The target is a GbsR/MarR family transcriptional regulator from Marivivens, or possibly one domain of it.

Target sequence: MSKDKAQLRASFIELMAKSAERKGHTPISGRITGLLLFDGQPYSFSELATELGVSRGSISSNTRHLIEHGMIQRVEREGDRQDYFEISHSALQSMLGSLSEEMDRTASEVEHIIEALDGDDSGTRERLRGCAVFHRSVSEGIAHTLSRIREFNLLGCKKSD

Starting binder sequence: SRLTLPELKEEVKRLVDEIRRYLGDGDNIERAAAQFPELFDLLADAIEDGTIESLAEAAAVLDIIQEVLS

The two are predicted to dock like this:
């Protein structure tokens, strides 16, 4: 790997760590995602620990979390009994789906607060209704995009990889 | 005629900045909400026309979009 590519790889991995942290996930889960995205190949449990310089316990907990959220998936390699991990073929759809669910959840929670308001505070009720409508509209827009891209696979030049 | 990836990122950033401005004004929530279909259609268009060719590219564009939602 060239020096320039190695520097870009490290920068991308740290970008993904910071992005994960902003979203309330661990930095290590972001680094795993970044490594797998940049390199475009499966890594074993042991290889992830070595490449990222973290404990096997950290890899175990973070890969479990990433699988649960649909970002990565296990893959078996013929003749090898180790677990390997790769970016899920539907990781983009999973990311969008999670965002849509969060927006819907927020809208529903705001609507619940509106229902709990006492009296004639129409000003507060109207402002909160706008907030709920906003989050619901974002969720619907995401769902529309998901319906458009349901069949796309972005893992590389070949869809079957 | 199709956008390059840098041109796509700039257009996404422009739409995100516009949405943020509407949200910051407080009385433009409905205008902010009306911009999200365009933003997400732009992402879908780029995937369909090959401007976005990999998941890494899609993730980078989506990260720009998610700035407005966090």
């Amino acid at each position: 790997m060239s020096k320039d590519k190695a520097q870009l790889r490290a920068s991308f991995i740290e970008l993904m760590a910071k992005s994960a942290e902003r979203k309330g996930h661990t930095p290590i889960s972001g680094r795993i995602t970044g490594l797998l995205l940049f390199d475009g190949q499966p890594y074993s449990f042991s290889e992830l620990a070595t490449e990222l310089g973290v404990s096997r316990g950290s890899i175990s907990s973070n890969t479990r979390h990433l699988i649960e959220h649909g970002m990565i998936q296990r893959v078996e390699r013929e003749g090898d009994r180790q677990d390997y991990f790769e970016i899920s073929h539907s990781a983009l759809q999973s990311m969008l789906g999670s965002l849509s669910e969060e927006m819907d959840r927020t809208a529903s929670e705001v609507e619940h607060i509106i229902e709990a308001l006492d009296g004639d505070d129409s000003g507060t009720r109207e402002r909160l209704r706008g907030c709920a409508v906003f989050h619901r509209s974002v969720s619907e827009g995401i769902a529309h995009t998901l319906s458009r891209i349901r069949e796309f696979n972005l893992l590389g030049c070949k869809k079957s990889d | 005629s199709r956008l390059t990836l840098p041109e796509l990122k700039e257009e996404v950033k422009r739409l995100v900045d516009e949405i943020r401005r509407y949200l910051g004004d407080g009385d433009n929530i409905e205008r902010a909400a009306a911009q999200f279909p365009e933003l997400f259609d732009l992402l879908a268009d780029a995937i369909e026309d090959g401007t976005i060719e990999s998941l890494a590219e899609a993730a980078a564009v989506l990260d720009i979009i998610q700035e407005v939602l966090s």

Every structure and outcome here is a computer's prediction of the interface, and none is a laboratory measurement.

## Trial 1: I29W

Honestly, the I29W mutant looks like an improvement in predicted binding over the starting design. In the binder's second helix, I29 touches only the target's G130, while tryptophan also reaches C131 and F134. Glycine has no side chain, which probably leaves room for a broad ring to lie against the target helix. This design becomes the reference, the best so far and the base for further changes.

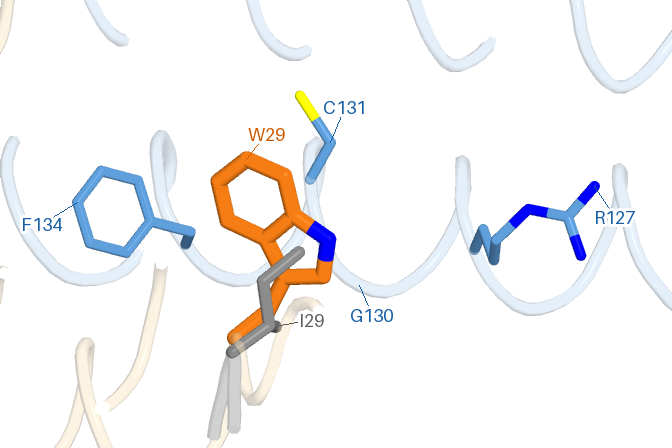
I29W beside target R127, G130, C131 and F134, with the old side chain in gray, the new one in orange and target residues in blue. In every panel, a dashed line is a polar contact in that particular model; some don't hold up in repeat predictions, and the text doesn't count them.

## Trial 2: A33F

Binding-wise, the A33F variant is predicted to be severely impaired. One turn along the same helix, A33 rests against the target's F134. With phenylalanine there, no convincing bound arrangement emerges, suggesting that the helices sit too close for another ring. The binder keeps A33.

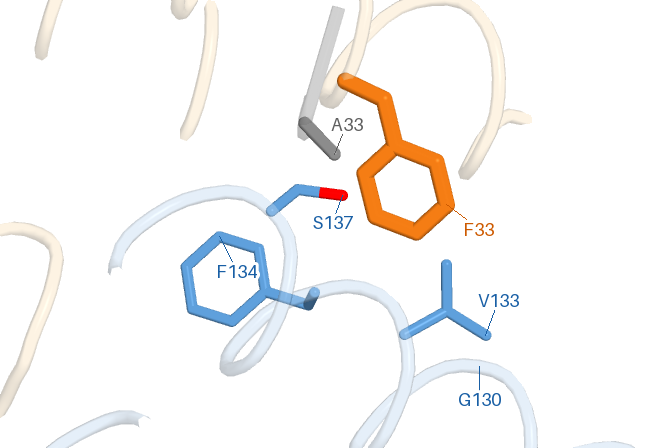
A33F with target G130, V133, F134 and S137.

## Trial 3: I47R

Expected consequence of I47R: greatly weakened binding. Near the end of the second helix, I47 nestles against the target's I149, F152 and L154. The arginine variant cannot be placed reliably on the target, plausibly because a long, charged side chain is a poor match for this oily patch. I47 stays.

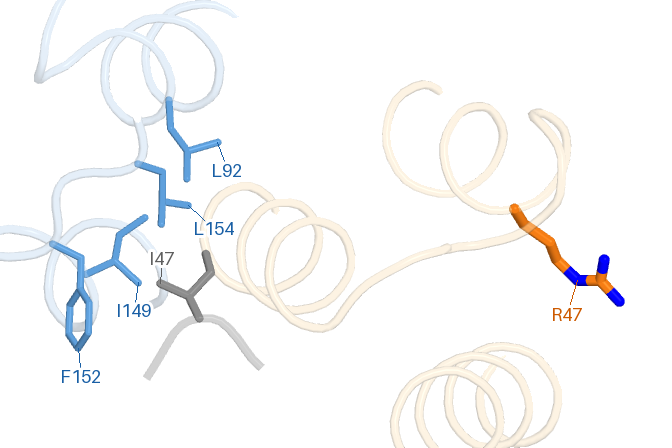
I47R laid onto the earlier design's pose, with target L92, I149, F152 and L154.

## Trial 4: E53Q

The E53Q mutant looks like a wash in the prediction. Position 53 lies in the loop between the binder's second and third helices, and both glutamate and glutamine only graze the target's L154. Elsewhere, binder Q66 picks up a hydrogen bond to target K23. Removing the loop charge seems to matter little, and the reference is unchanged.

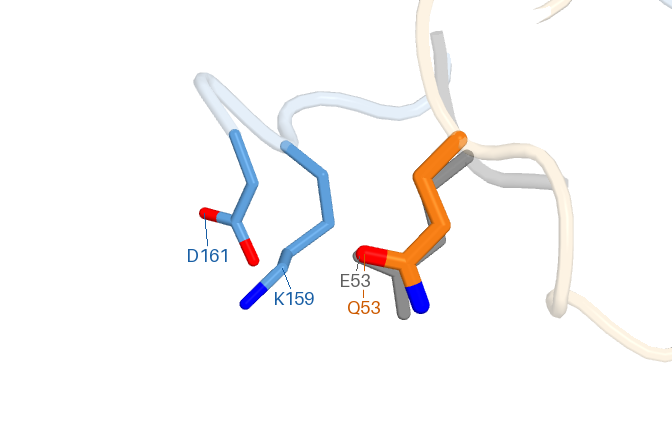
E53Q with target K159 and D161.

## Trial 5: E53D

Binding-wise, the E53D variant is modelled as essentially unchanged. Aspartate keeps the charge on a shorter side chain and still just brushes target L154, while the bond from binder Q66 to target K23 appears again. Both results suggest that this position contributes little to the interface. E53 remains.

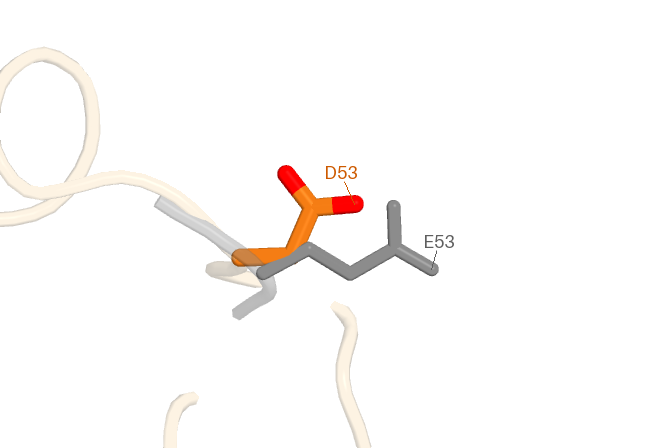
E53D, with no target residue close enough to be drawn.

## Trial 6: A32H

Predicted consequence of A32H: much weaker binding. Like its neighbor in the second helix, A32 lies against the target's F134, and the histidine variant yields no dependable complex. A larger, more polar ring probably cannot fit where a methyl group does. A32 is retained.

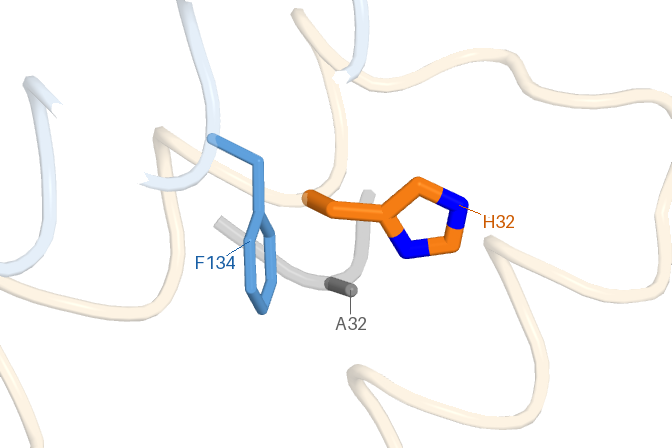
A32H with target F134.

## Trial 7: A59F

The A59F mutant looks like a step forward for predicted binding. In the third helix, A59 has no lasting contact with the target. Phenylalanine reaches into a pocket lined by the target's M16, L37, M71, A91, L92 and M95, and burying a nonpolar ring among these greasy side chains likely explains the gain. The reference now carries I29W/A59F.

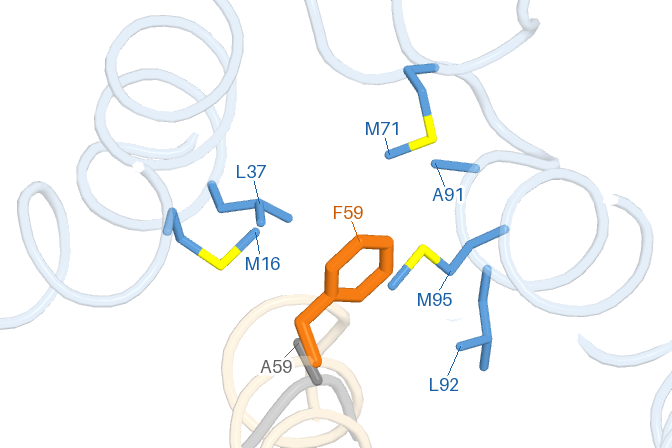
A59F with target M16, L37, M71, A91, L92 and M95.

## Trial 8: F59Y

In binding terms, the F59Y variant is predicted to be badly impaired. Tyrosine still meets the target's M16, L37 and M71 but loses A91, L92 and M95. Binder W29 also loses a hydrogen bond it makes in the reference to the backbone of target R127, and binder A56 leaves target L37. The added hydroxyl is probably hard to accommodate in such a nonpolar pocket, so F59 stays.

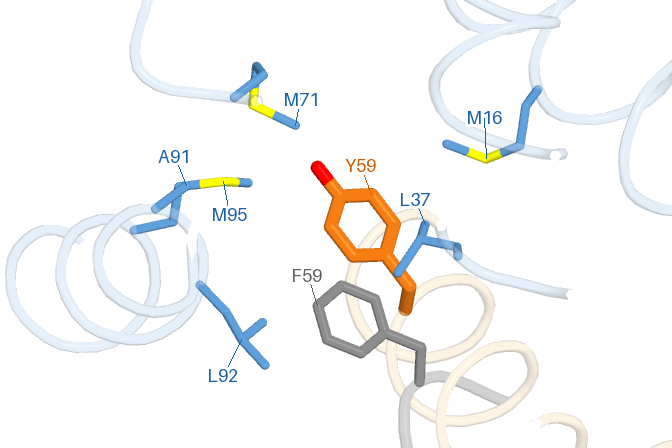
F59Y with target M16, L37, M71, A91, L92 and M95.

## Trial 9: S54R

Computed consequence of S54R: weakened binding. Just before the third helix, the loop residue S54 skims the target's L154, whereas arginine finds no stable partner. Binder I52 gains target F38, but binder L55 loses target L37 and L155, and binder A56 loses L37 too. Serine often caps the start of a helix, so replacing it may unsettle these neighbors. The change is dropped.

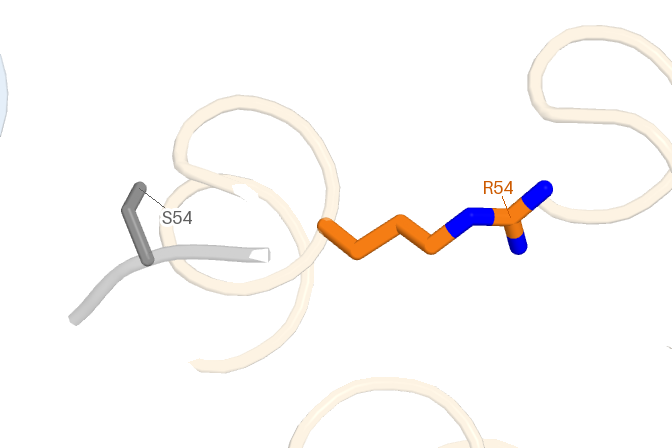
S54R with the old binder laid onto the new pose and no target residue near enough to draw.

## Trial 10: F40D

Honestly, the F40D mutant looks like a big step backward in the prediction. Midway along the second helix, F40 leans on the target's I142 and has a backbone hydrogen bond with T145. Aspartate leaves the binder without a credible docked position, most likely because it puts a charge where the interface needs a hydrophobic side chain. The reference stands.

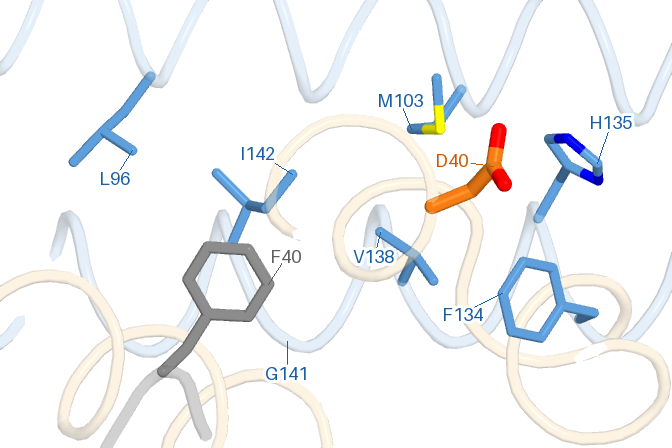
F40D laid onto the earlier design's pose, with target residues including L96, V138, G141 and I142.

## Trial 11: A56L

Binding-wise, the A56L variant is expected to be impaired. Early in the third helix, A56 touches the target's F12 and L37. Leucine keeps F12 and adds L8 and F38, but gives up L37. Although binder I47 gains target L92, binder F59 loses target M71 and A91, binder L55 loses target L155, and binder R2 comes near the like-charged target R148. The extra bulk may lever F59 partly out of its pocket. A56 is kept.

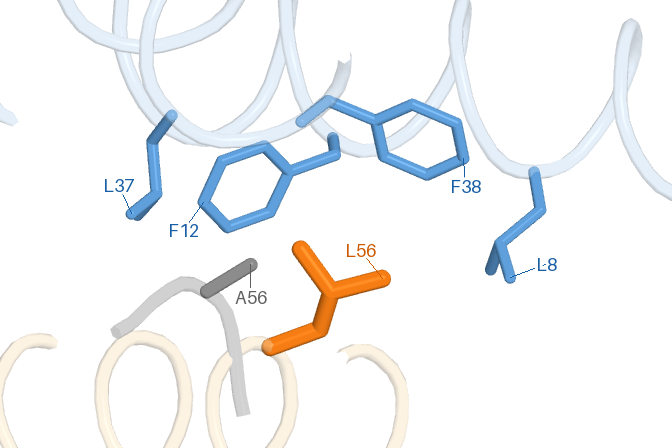
A56L with target L8, F12, L37 and F38.

## Trial 12: L23F

Predicted consequence of L23F: sharply weakened binding. From the binder's first helix, L23 contacts the target's F134, and phenylalanine does the same. The contacts do not explain the loss, though the stiffer ring may fit poorly in a spot shared with binder W29, A32 and A33. L23 stays.

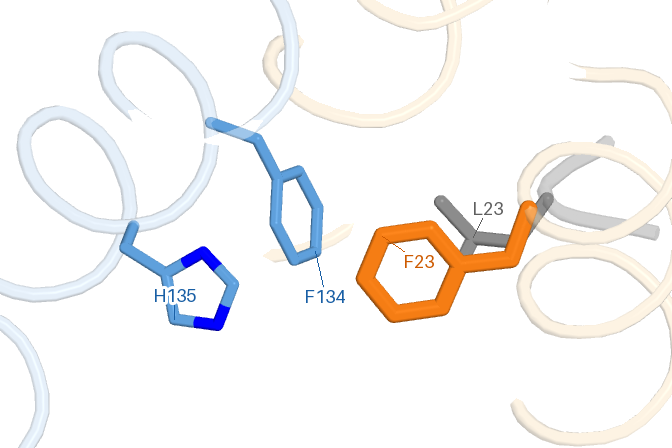
L23F with target F134 and H135.

## Trial 13: W29S

The W29S mutant looks like a major setback for predicted binding. In the reference, W29 covers the target's G130, C131 and F134 and hydrogen-bonds to the backbone of R127. Serine retains only G130, and binder L69 also loses target M103. Together with the isoleucine result, this suggests that the site rewards a large, flat side chain. W29 remains.

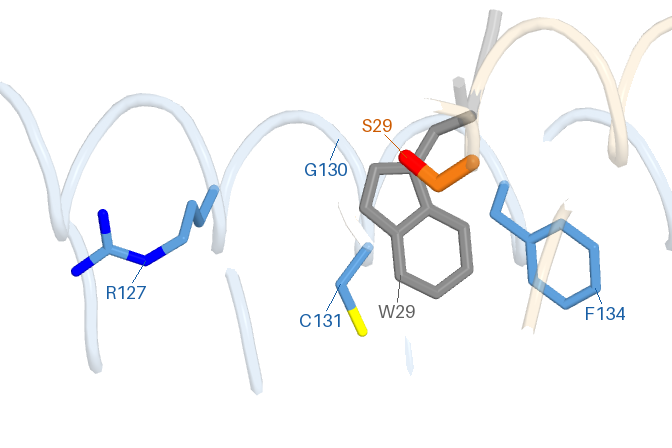
W29S with target R127, G130, C131 and F134.

## Trial 14: E48M

As for binding, the E48M variant is modelled as impaired. At the end of the second helix, E48 forms a salt bridge with the target's R148 and rests on F152. Methionine keeps only F152. Binder L43 and I47 gain target L96 and L92, respectively, but binder A44, L55 and A56 lose target R148, L155 and L37. The added nonpolar contact apparently cannot make up for the missing charge pair and lost packing, and E48 is retained.

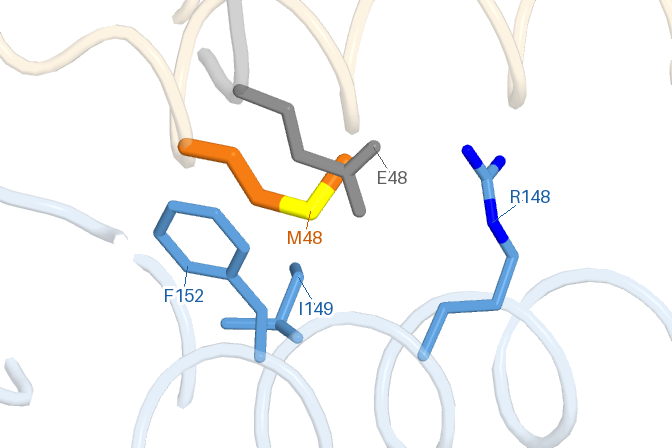
E48M with the old binder laid onto the new pose, beside target R148, I149 and F152.

## Trial 15: L62Y

Expected consequence of L62Y: weaker binding. In the third helix, L62 sits against the target's M95 and L96. Tyrosine holds both and adds L99, yet binder W29 loses its hydrogen bond to the backbone of target R127. A bigger, partly polar side chain may shift the binder enough to cost more than it adds. L62 stays.

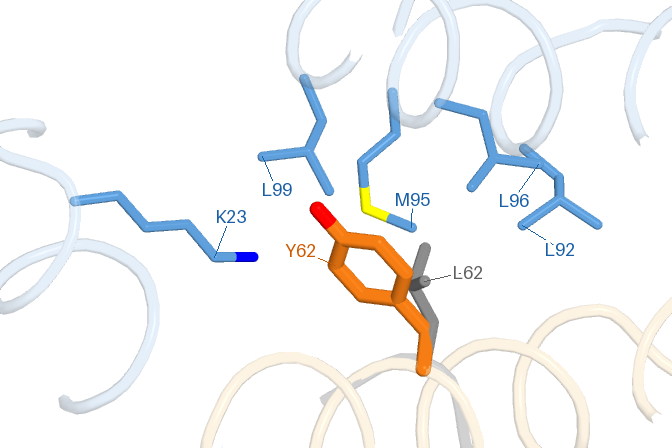
L62Y with target K23, L92, M95, L96 and L99.

## Trial 16: P37N

Honestly, the P37N mutant looks like an improvement in the prediction. In the second helix, binder P37 has no consistent target partner, while asparagine hydrogen-bonds to the backbone of target S137. Binder F40 gains target L96, though binder L69 loses target F134 and V138. The new bond may be responsible, and removing a proline may also relax the helix. The reference becomes I29W/P37N/A59F.

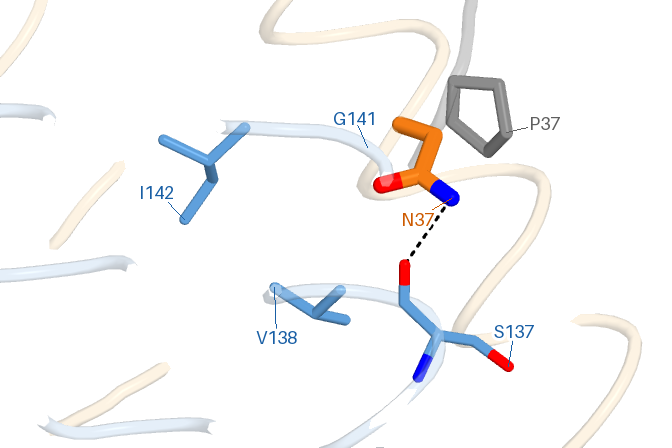
P37N with target S137, V138, G141 and I142.

## Trial 17: F40L/V61T/Q66M

Binding-wise, the F40L/V61T/Q66M variant is predicted to be improved. In the reference, F40 contacts the target's L96, L99, I142 and T145. The smaller leucine settles on G141 and I142 and, unlike the earlier aspartate, keeps the position hydrophobic. In the third helix, neither valine nor threonine at 61 makes steady target contact. Methionine at 66 keeps glutamine's contact with target L99 and adds K23, whose long aliphatic stem can suit a nonpolar neighbor.

Elsewhere, binder L69 regains target F134, while binder L55, A58 and L62 lose target L154, L92 and M95, respectively. Because the changes arrive together, none can be credited alone. All three join the reference.

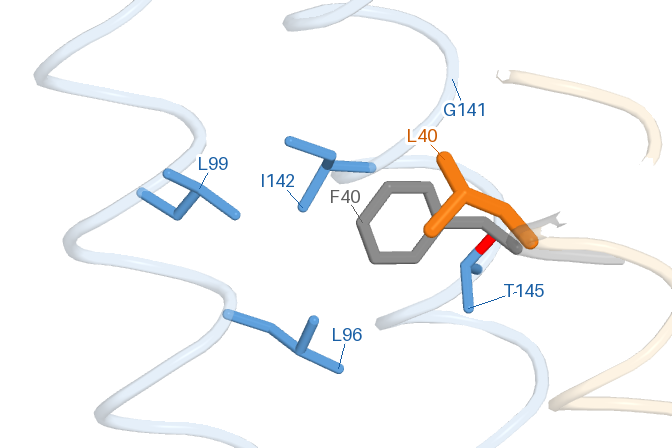
F40L with target L96, L99, G141, I142 and T145.

## Trial 18: A60L

Computed consequence of A60L: greatly weakened binding. In the third helix, A60 lightly brushes the target's F12 and L15, and leucine presses against both. Binder I47 and L62 gain target L92 and M95, but binder L55 loses target L37. These shifts do not readily explain so large a drop, although, as at position 56, extra bulk may keep the helix from seating well. A60 is kept.

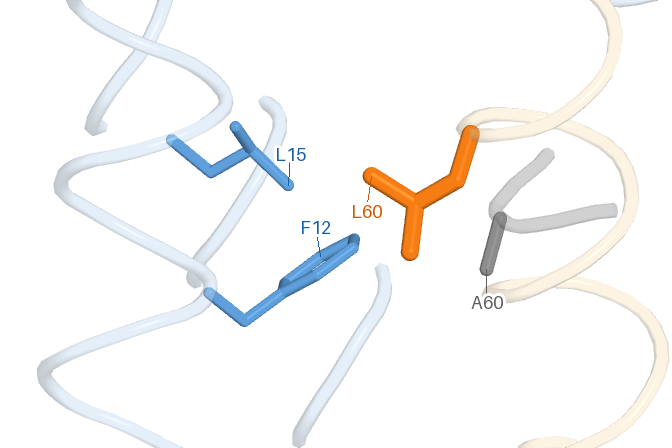
A60L with target F12 and L15.

## Trial 19: I47S

The I47S mutant looks like a long step backward for predicted binding. In the reference, I47 rests on the target's F152, whereas serine scarcely reaches F152 or I149. Binder L62 regains target M95, evidently without making up the loss. With both long arginine and short serine faring badly, this position probably needs substantial nonpolar surface. I47 stays.

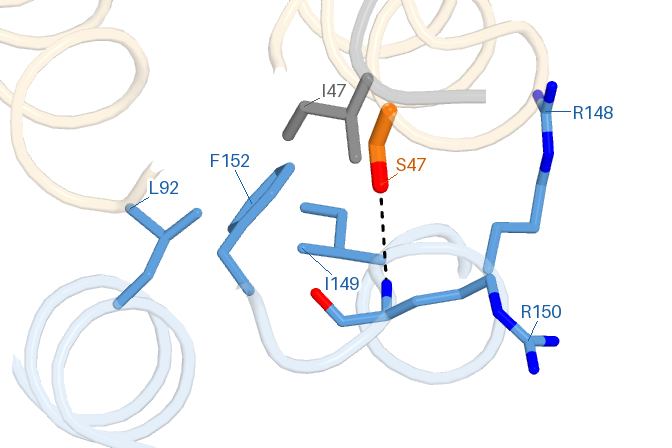
I47S with target L92, R148, I149, R150 and F152.

## The resulting design

The best design overall comes from trial 17 and carries I29W/P37N/F40L/A59F/V61T/Q66M. It is predicted to bind far better than the starting design, and its interface is modelled with confidence.

Final binder sequence: SRLTLPELKEEVKRLVDEIRRYLGDGDNWERAAAQFNELLDLLADAIEDGTIESLAEAFATLDIIMEVLS

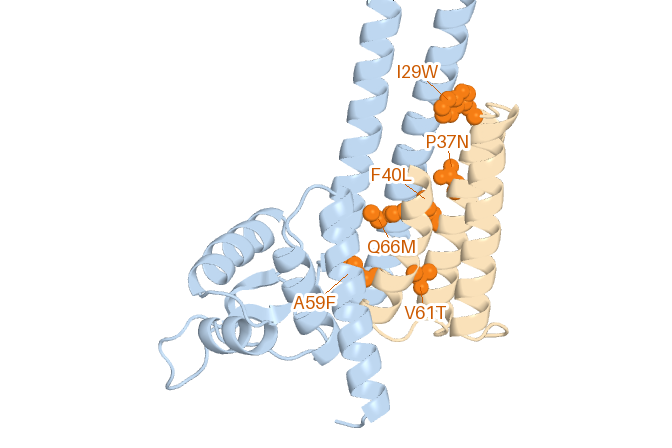
The whole final complex, with the target in pale blue, the binder in pale orange and side chains that differ from the start as orange spheres.

## What this target wants from a binder

The predictions favor a largely hydrophobic interface, with big aromatic side chains where there is room for them. Binder position 29 does best with tryptophan across target G130, C131 and F134. Position 59 does best with phenylalanine in the pocket formed by target M16, L37, M71, A91, L92 and M95, where even tyrosine's hydroxyl is unwelcome.

Around these, the models favor medium-sized nonpolar residues: binder L23 on target F134, I47 on F152 and L62 on L96. Binder L40, on target G141 and I142, and M66, on K23 and L99, fit this pattern but were tested only as part of a combination. Binder L55 and L69 add further packing and were never varied.

Polar residues appear useful where they have partners. Binder D41, D45 and E48 pair with target R148, and binder D63 meets target S19 and R22, though only E48 was put to the test. Asparagine is favored over proline at binder position 37, while loop position 53 tolerates the conservative changes tried.

The predictions argue against enlarging the binder's alanines at 32, 33, 56 and 60, placing rings at 23 or 62, putting charged or small polar residues at 40 or 47, and replacing S54 with arginine. Added bulk pays off in these models only where the target seems to have space for it.